The target was a YlbF family regulator from Chloroflexota, and the sequence used may represent a single domain of the protein. Its binding site was a broad, mostly helical surface on which aliphatic and aromatic side chains lay among charged and polar ones.

Target sequence: MIDIAENDLEITPKSIVLKSARDFTQKLTETPQYVEFIKAHIEFRGDTEAQQIQQNYQKKQAALRAVLMLNAASEEERLELLVLQEQFNKRPSVIRYINAQSDFIVVCQEIGDLLSKELGIDFAAACKTGGCCG

Starting binder, a 72-residue miniprotein with four helices: MTLKERVAERLGISEEELQRLLDEQRETFSIFKRYGGSPGTDKEKVKIFLDAFAENVGPEFAKKFLERLLNQ

Here is the predicted structure of the unmutated complex.
């Protein structure tokens, strides 16, 4: 027998809190900063050259991880990583994405500050120990 | 400009509507604490907001966003 929809409609204390928090976060998704961030993300994901540069950087960094951790990477190996990083950061799609992300983070920080002030929640303290990253 | 005024402007709502949302959230935390959730800690409250955020924007994006907040 399929569990009936009535169980999914049952109001629980957690569902009530989530509904209220969802109303707040839905307003976030309606801000121009969020809208720009989504557009910038789509443009960034569509920039195949930027994606390739990022993949090359990650692959090279992973291959060098042990040597980098031992502070034994050669100057040439470090320069290769820096060149890839510079090439990536110069791309217009990457610049737009980074700027849009920064703008949206400011909005979220202001809202987080207000919630901390009005509701007594310390987002930074709660997250520093890794408790909310799970 | 006060922080509340600035947030209301960012969200495109009146200060009265913003206050209503804040009051509702405060009340629902009280209800949750009373009836079996007991989200008395900041960690529990933050997790609820992050879960709601992830429902709206997807868990991958929410995780990346949190990582950047913690690394500022």
């Amino acid at each position: 027998m399929i569990d009936i929809a009535e169980n999914d409609l049952e109001i629980t204390p957690k569902s009530i809190v989530l509904k209220s928090a969802r109303d707040f976060t839905q307003k976030l998704t309606e801000t121009p900063q969020y809208v720009e961030f989504i557009k910038a993300h789509i443009e960034f994901r569509g920039d195949t050259e930027a994606q390739q540069i990022q993949q090359n950087y990650q692959k090279k960094q992973a291959a060098l991880r042990a040597v980098l951790m031992l502070n034994a990477a050669s100057e040439e190996e470090r320069l290769e990583l820096l060149v890839l990083q510079e090439q990536f950061n110069k791309r217009p799609s990457v610049i737009r994405y980074i700027n849009a992300q920064s703008d949206f983070i400011v909005v979220c920080q202001e809202i987080g500050d207000l919630l901390s002030k009005e509701l007594g929640i310390d987002f930074a303290a709660a997250c520093k120990t890794g408790g909310c990253c799970g | 400009m006060t922080l509340k005024e600035r947030v209301a402007e960012r969200l495109g709502i009146s200060e009265e509507e913003l206050q209503r949302l804040l009051d509702e959230q405060r009340e629902t935390f009280s209800i949750f604490k009373r009836y079996g959730g007991s989200p008395g800690t900041d960690k529990e409250k933050v997790k609820i907001f992050l879960d709601a955020f992830a429902e709206n924007v997807g868990p991958e994006f929410a995780k990346k966003f949190l990582e950047r907040l913690l690394n500022q």

All structures and effects on binding described here were computed, and none was measured. Each design was made by mutating the incumbent, the best design up to that point, and was judged against it.

The first design carried E24N/K45M/A52W, and its modelled interaction was weaker than that of the starting binder. Originally, E24 in binder helix 2 lay near the like charge of target D23, while in helix 3, K45 rested on target I121 and A52 on target A21 and R22. The variant could not be placed reliably, so its contacts were unknown. A tryptophan may have been too large where an alanine sat against a target helix, but the three mutations could not be judged separately. The starting binder remained the incumbent.

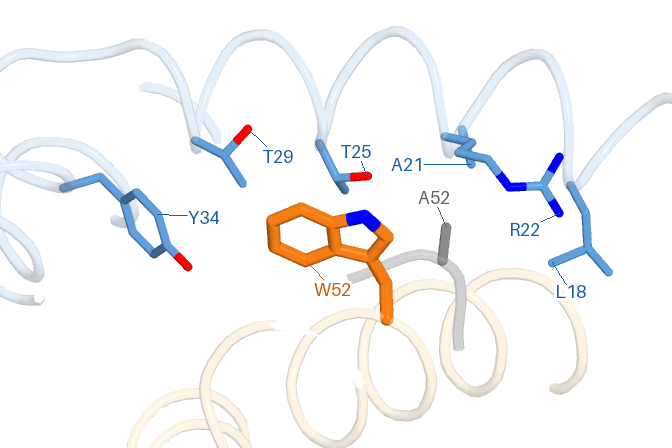
A52W laid onto the earlier pose, with the old side chain in gray, the new one in orange and target residues, including A21, R22 and T25, in blue. Each close-up shows one of several predicted models, with close polar atoms joined by dashes; only those that persist from model to model count as bonds in the text.

The mutation F32H, in helix 2, strengthened the modelled interaction. The phenylalanine had touched target P13, K14 and V17, whereas the smaller, more polar histidine touched only P13. Elsewhere, binder V57 gained contact with target L28, and binder L66 lost contact with target C133. Histidine may suit a partly exposed position better than phenylalanine does, although the contacts did not clearly explain the gain. F32H was carried forward.

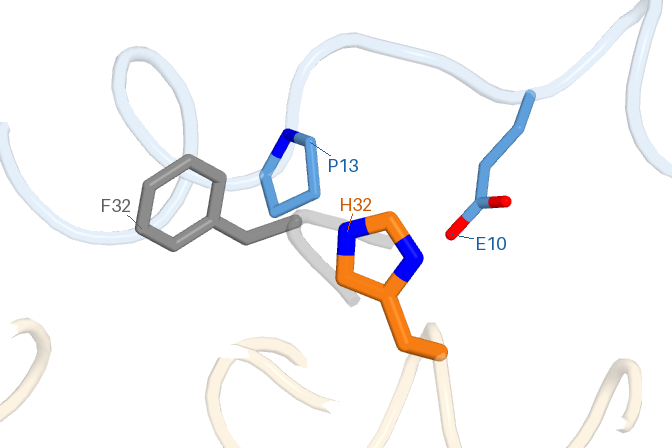
F32H beside target E10 and P13, with the old binder laid onto the new pose.

With R26S/Y35N/V57R, the modelled interaction became much weaker. In the incumbent, R26 of helix 2 formed a salt bridge with target E118 and a hydrogen bond to its backbone, Y35 had no consistent partner, and V57 of helix 3 nestled against target L28, Y34 and F104. No dependable structure of the new complex emerged. Putting a long, charged arginine among hydrophobic groups was a plausible cause, though the other two mutations could also have contributed.

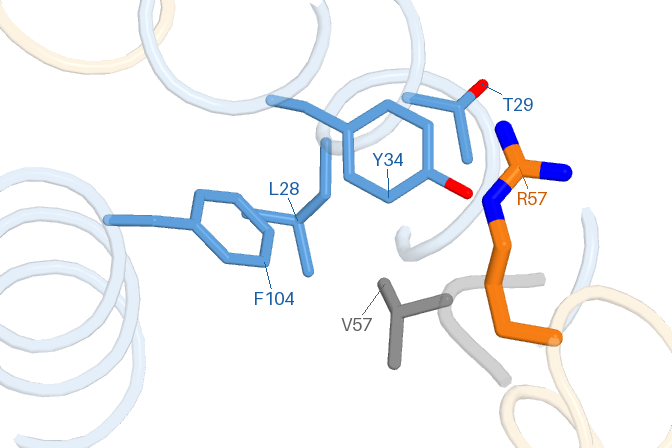
V57R laid onto the earlier pose among target L28, T29, Y34 and F104.

The single mutation V57Y greatly weakened the modelled interaction. The tyrosine retained the valine's contacts with target L28, Y34 and F104, reached T29 and hydrogen-bonded to the backbone of T25. However, binder F49 lost its packing against target F24, as did binder N56 against target T25 and binder F65 against target Q109. The large ring probably disturbed the fit of the surrounding surface, a cost that new contacts here and at binder K45 and R68 did not repay. Valine was retained.

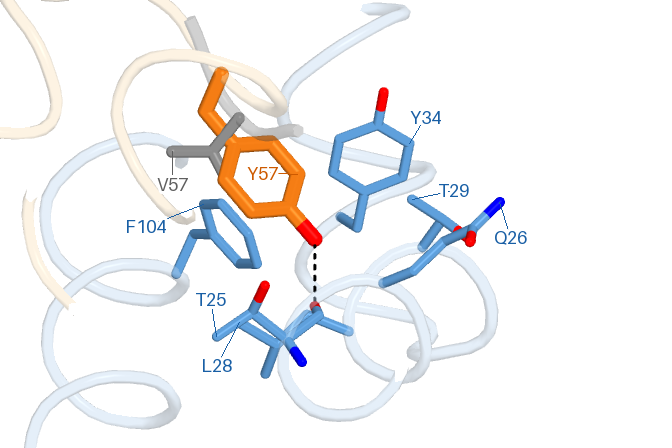
V57Y with target T25, L28, T29, Y34 and F104.

One turn earlier in helix 3, F53N left the modelled interaction far weaker than the incumbent's. The phenylalanine had lain against target L28 and C108, but the asparagine only grazed T25 and L28. Binder V57 also lost hold of target L28, and binder L11 of target I111. A short, polar amide was presumably a poor substitute for a ring covering a nonpolar patch, since it fills less space and is costly to remove from water.

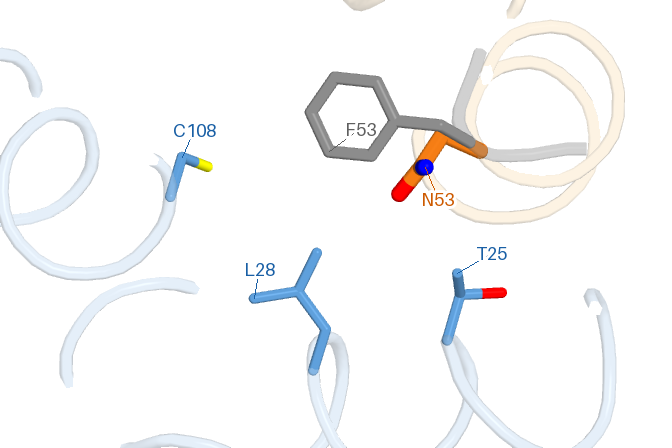
F53N with target T25, L28 and C108.

The combination R10K/F29Y/F61L gave a weaker modelled interaction. In helix 1, K10 preserved the arginine's salt bridge to target E110 and its contact with V107. In helix 2, Y29 stayed on target L119 and I121 but no longer met V17. In helix 4, L61 kept target F37 and F104, gained Y34 and gave up I105 and C108. Each substitution was chemically conservative, and the loss could not be assigned to any one of them. The combination was discarded.

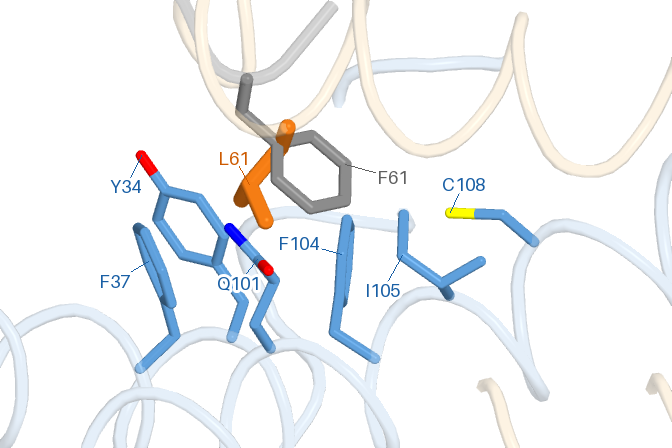
F61L with target Y34, F37, F104, I105 and C108.

After R26H, the modelled interaction was essentially unchanged. The histidine still leaned on target L119 but lacked the arginine's salt bridge and backbone hydrogen bond to target E118. Those polar contacts apparently contributed little net benefit, as often happens when water competes for charged groups. The design carrying only F32H remained the incumbent.

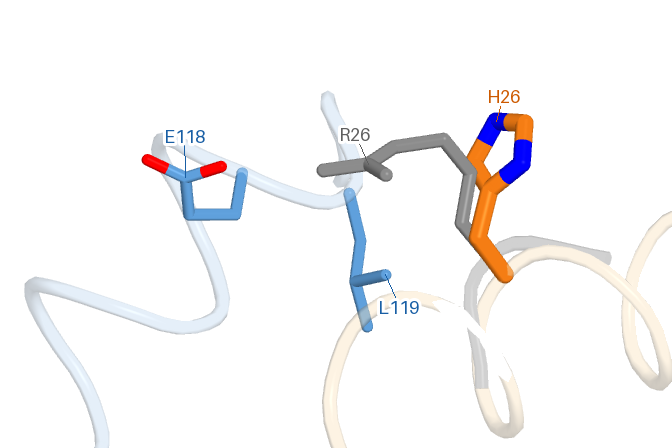
R26H with target E118 and L119.

T28M/K43S/V57W produced a much weaker modelled interaction. M28, in helix 2, met target I16, V17 and S20 just as the threonine had. In helix 3, S43 lost the lysine's hydrogen bond to the backbone of target T129, and W57 kept the valine's partners, target L28, Y34 and F104. Nearby, binder F53 parted from target C108, and binder N56 lost its hydrogen bond to the backbone of target R22. The tryptophan was not tested alone, but arginine, tyrosine and tryptophan at position 57 had each accompanied a large loss, suggesting that room there was limited.

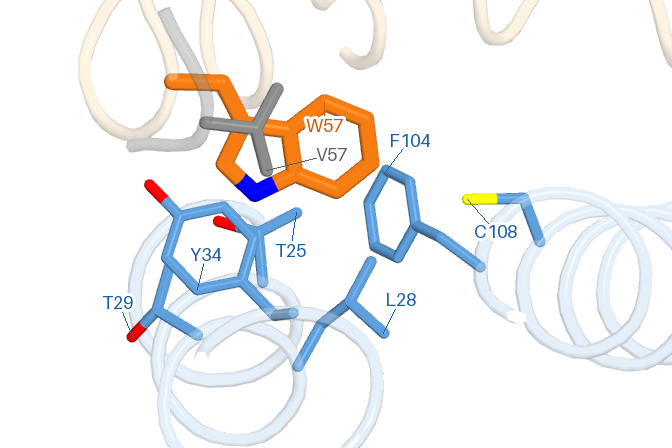
V57W with target L28, Y34, F104 and C108.

Introducing V46E into helix 3 weakened the modelled interaction. The valine had fitted against target F123 and A126, whereas the glutamate made only glancing contact with I121, D122 and A125. The likely cost was the loss of a compact hydrophobic contact, perhaps compounded by bringing a carboxylate near the acidic target D122. The mutation was not kept.

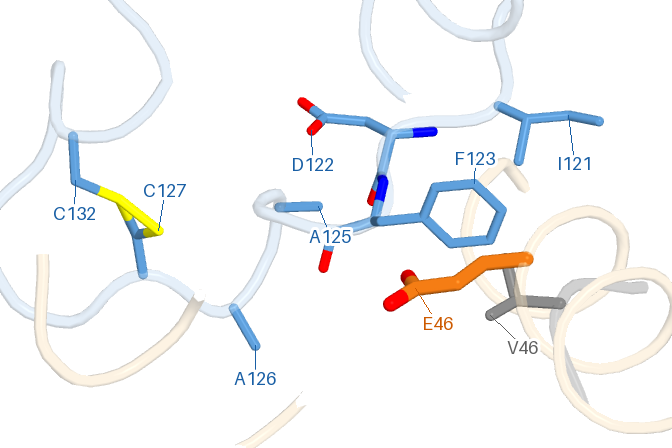
V46E with target I121, D122, F123, A125 and A126.

The design carrying R6Q/L22F/E24Q had a far weaker modelled interaction. In the incumbent, R6 of helix 1 formed a salt bridge with target E110, while in helix 2, L22 sat against target F24, L114 and E118, and E24 lay near target D23. The variant's position on the target was too uncertain to assign contacts. Crowding by the phenylalanine or loss of the salt bridge may have outweighed any relief of charge repulsion, but these effects could not be separated.

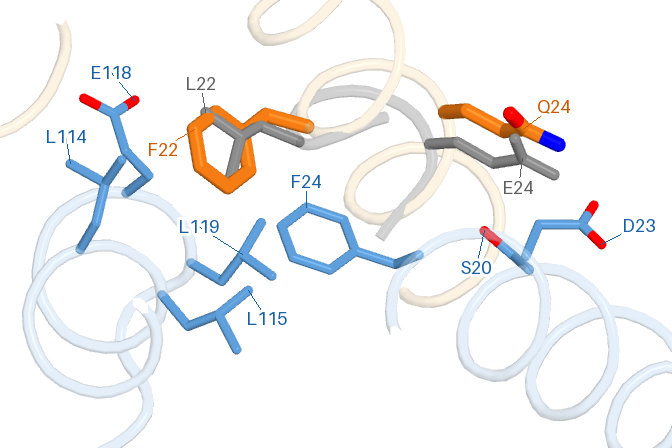
L22F and E24Q with target D23, F24, L114 and E118.

With I48M, in helix 3, the modelled interaction weakened sharply. The methionine still touched target V17 and L18 but missed K14, which the isoleucine had also reached. Farther along the helix, binder N56 lost contact with target Q26, and binder V57 with target L28 and F104. The branched, relatively rigid isoleucine may have seated the helix in a way that flexible methionine could not, and I48 stayed.

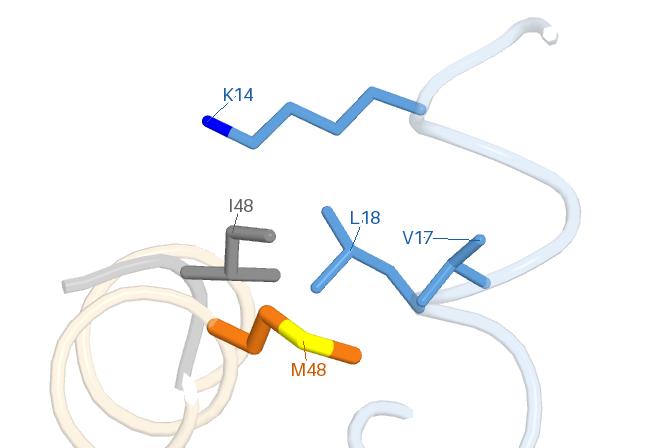
I48M with target K14, V17 and L18.

F53L made the modelled interaction weaker. Where the phenylalanine had rested on target L28 and C108, the leucine merely brushed these residues and T25, and binder V57 again separated from target L28. The penalty was smaller than with asparagine, suggesting that nonpolar character helped but that the size of the ring was also needed.

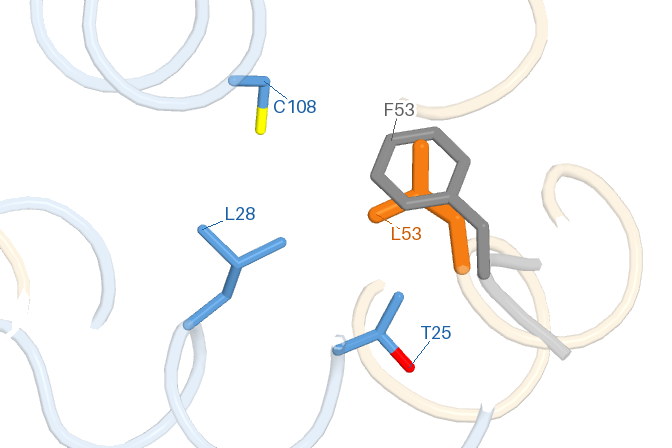
F53L with target T25, L28 and C108.

The charge reversal K43E, near the start of helix 3, gave a stronger modelled interaction. The lysine had hydrogen-bonded to the backbone of target T129. The glutamate also hydrogen-bonded to T129 and additionally settled against target A126, T129 and G130, while binder K47 gained contact with target C132. No salt bridge appeared at position 43, so a closer fit to the target's C-terminal segment was the likelier explanation. K43E joined F32H in the incumbent.

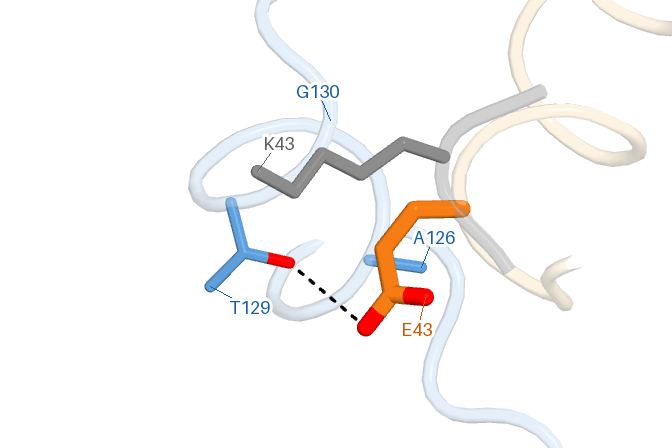
K43E with target A126, T129 and G130.

When L11R was introduced into helix 1, the modelled interaction became far weaker. The leucine had lain against target K27 and I111, and the variant yielded no trustworthy arrangement of the complex. Arginine would probably have placed a positive charge beside both a lysine and a hydrophobic side chain, neither of which would stabilize it. Leucine was kept.

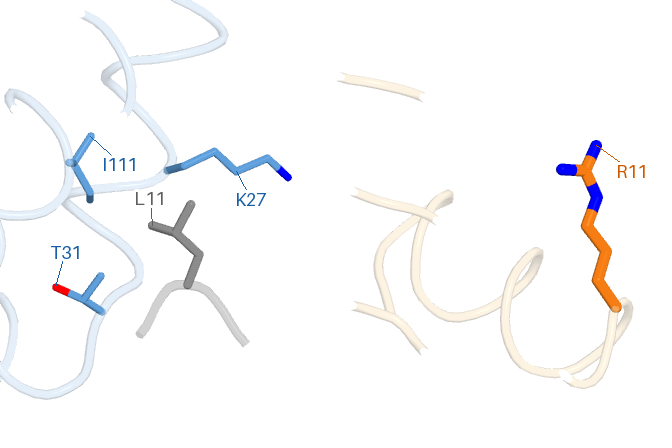
L11R laid onto the earlier pose near target K27, T31 and I111.

The combination K45F/F61L/L70K strengthened the modelled interaction. In helix 3, K45 had lacked a consistent partner, whereas F45 reached target V17, L119 and I121. In helix 4, L61 kept target F37 and F104 and exchanged Q101, I105 and C108 for Y34. Binder K70 stayed on target C127 and replaced the leucine's packing against target K128 with a hydrogen bond from its own backbone. Binder E44 also gained a salt bridge to target K14, while binder K4 lost one to target E118. The new hydrophobic contacts of F45 were a plausible source of the gain, but no mutation was tested alone, and F61L had now appeared in both a weaker and a stronger design. All three were carried forward.

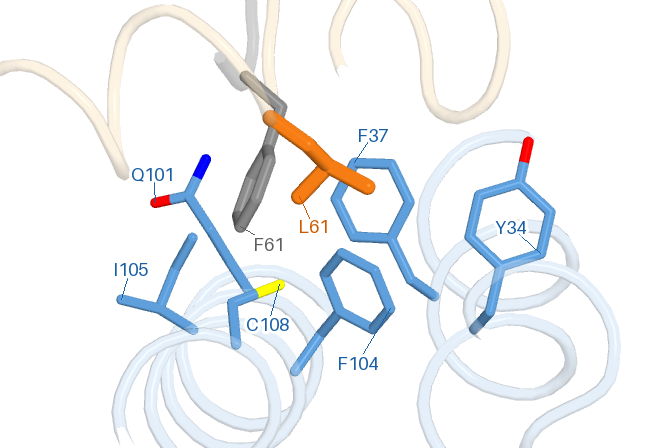
F61L with target Y34, F37, Q101, F104, I105 and C108.

N56L, in helix 3, led to a weaker modelled interaction. The asparagine had hydrogen-bonded to target T25 and the backbone of R22, and had touched Q26. The leucine lay against target R22 and T25, but its side chain could form neither bond. Binder F49 also lost contact with target T25, and binder A52 with target R22. Because the two side chains are similar in size, the amide's hydrogen bonds probably mattered, and N56 was retained.

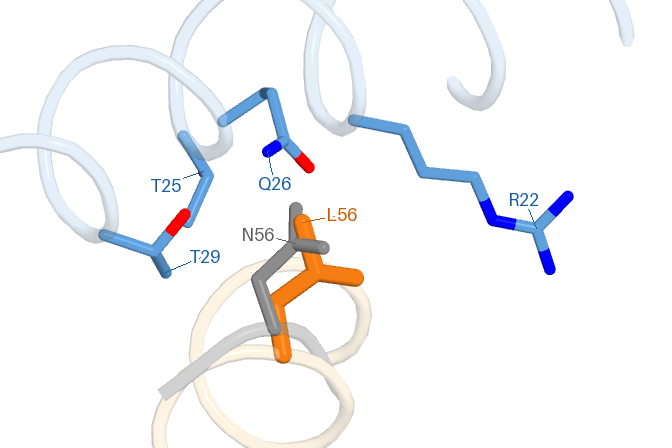
N56L with target R22, T25, Q26 and T29.

The best design overall carried F32H/K43E/K45F/F61L/L70K. Its complex was predicted with confidence, and its modelled interaction was far stronger than that of the starting binder.

Final binder sequence: MTLKERVAERLGISEEELQRLLDEQRETFSIHKRYGGSPGTDEEFVKIFLDAFAENVGPELAKKFLERLKNQ

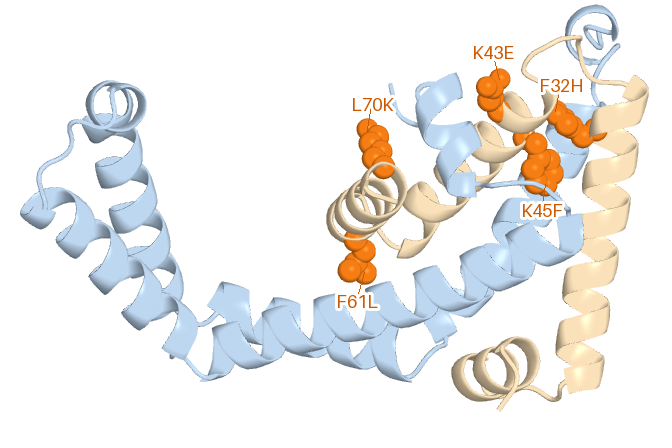
The final complex, with the target in pale blue, the binder in pale orange and the side chains that differ from the start as orange spheres.

The predictions favored a binder whose helix 3 presented a closely fitted hydrophobic face: valine at 46 against target F123 and A126, isoleucine at 48 against target V17 and L18, phenylalanine at 53 against target L28 and C108, and a compact valine at 57 against target Y34 and F104. Leucine at 11 extended this surface to target I111. Phenylalanine at 45, leucine at 61 and lysine at 70 were favored as a group. Polar residues were preferred at particular places, namely histidine at 32, glutamate at 43 beside target T129, and a hydrogen-bonding asparagine at 56, whereas the salt bridge from position 26 appeared dispensable. The predictions argued against introducing charge at 11 or 46, enlarging 57, shrinking 53, exchanging the branched side chain at 48 for a flexible one, or giving up the hydrogen bonds at 56.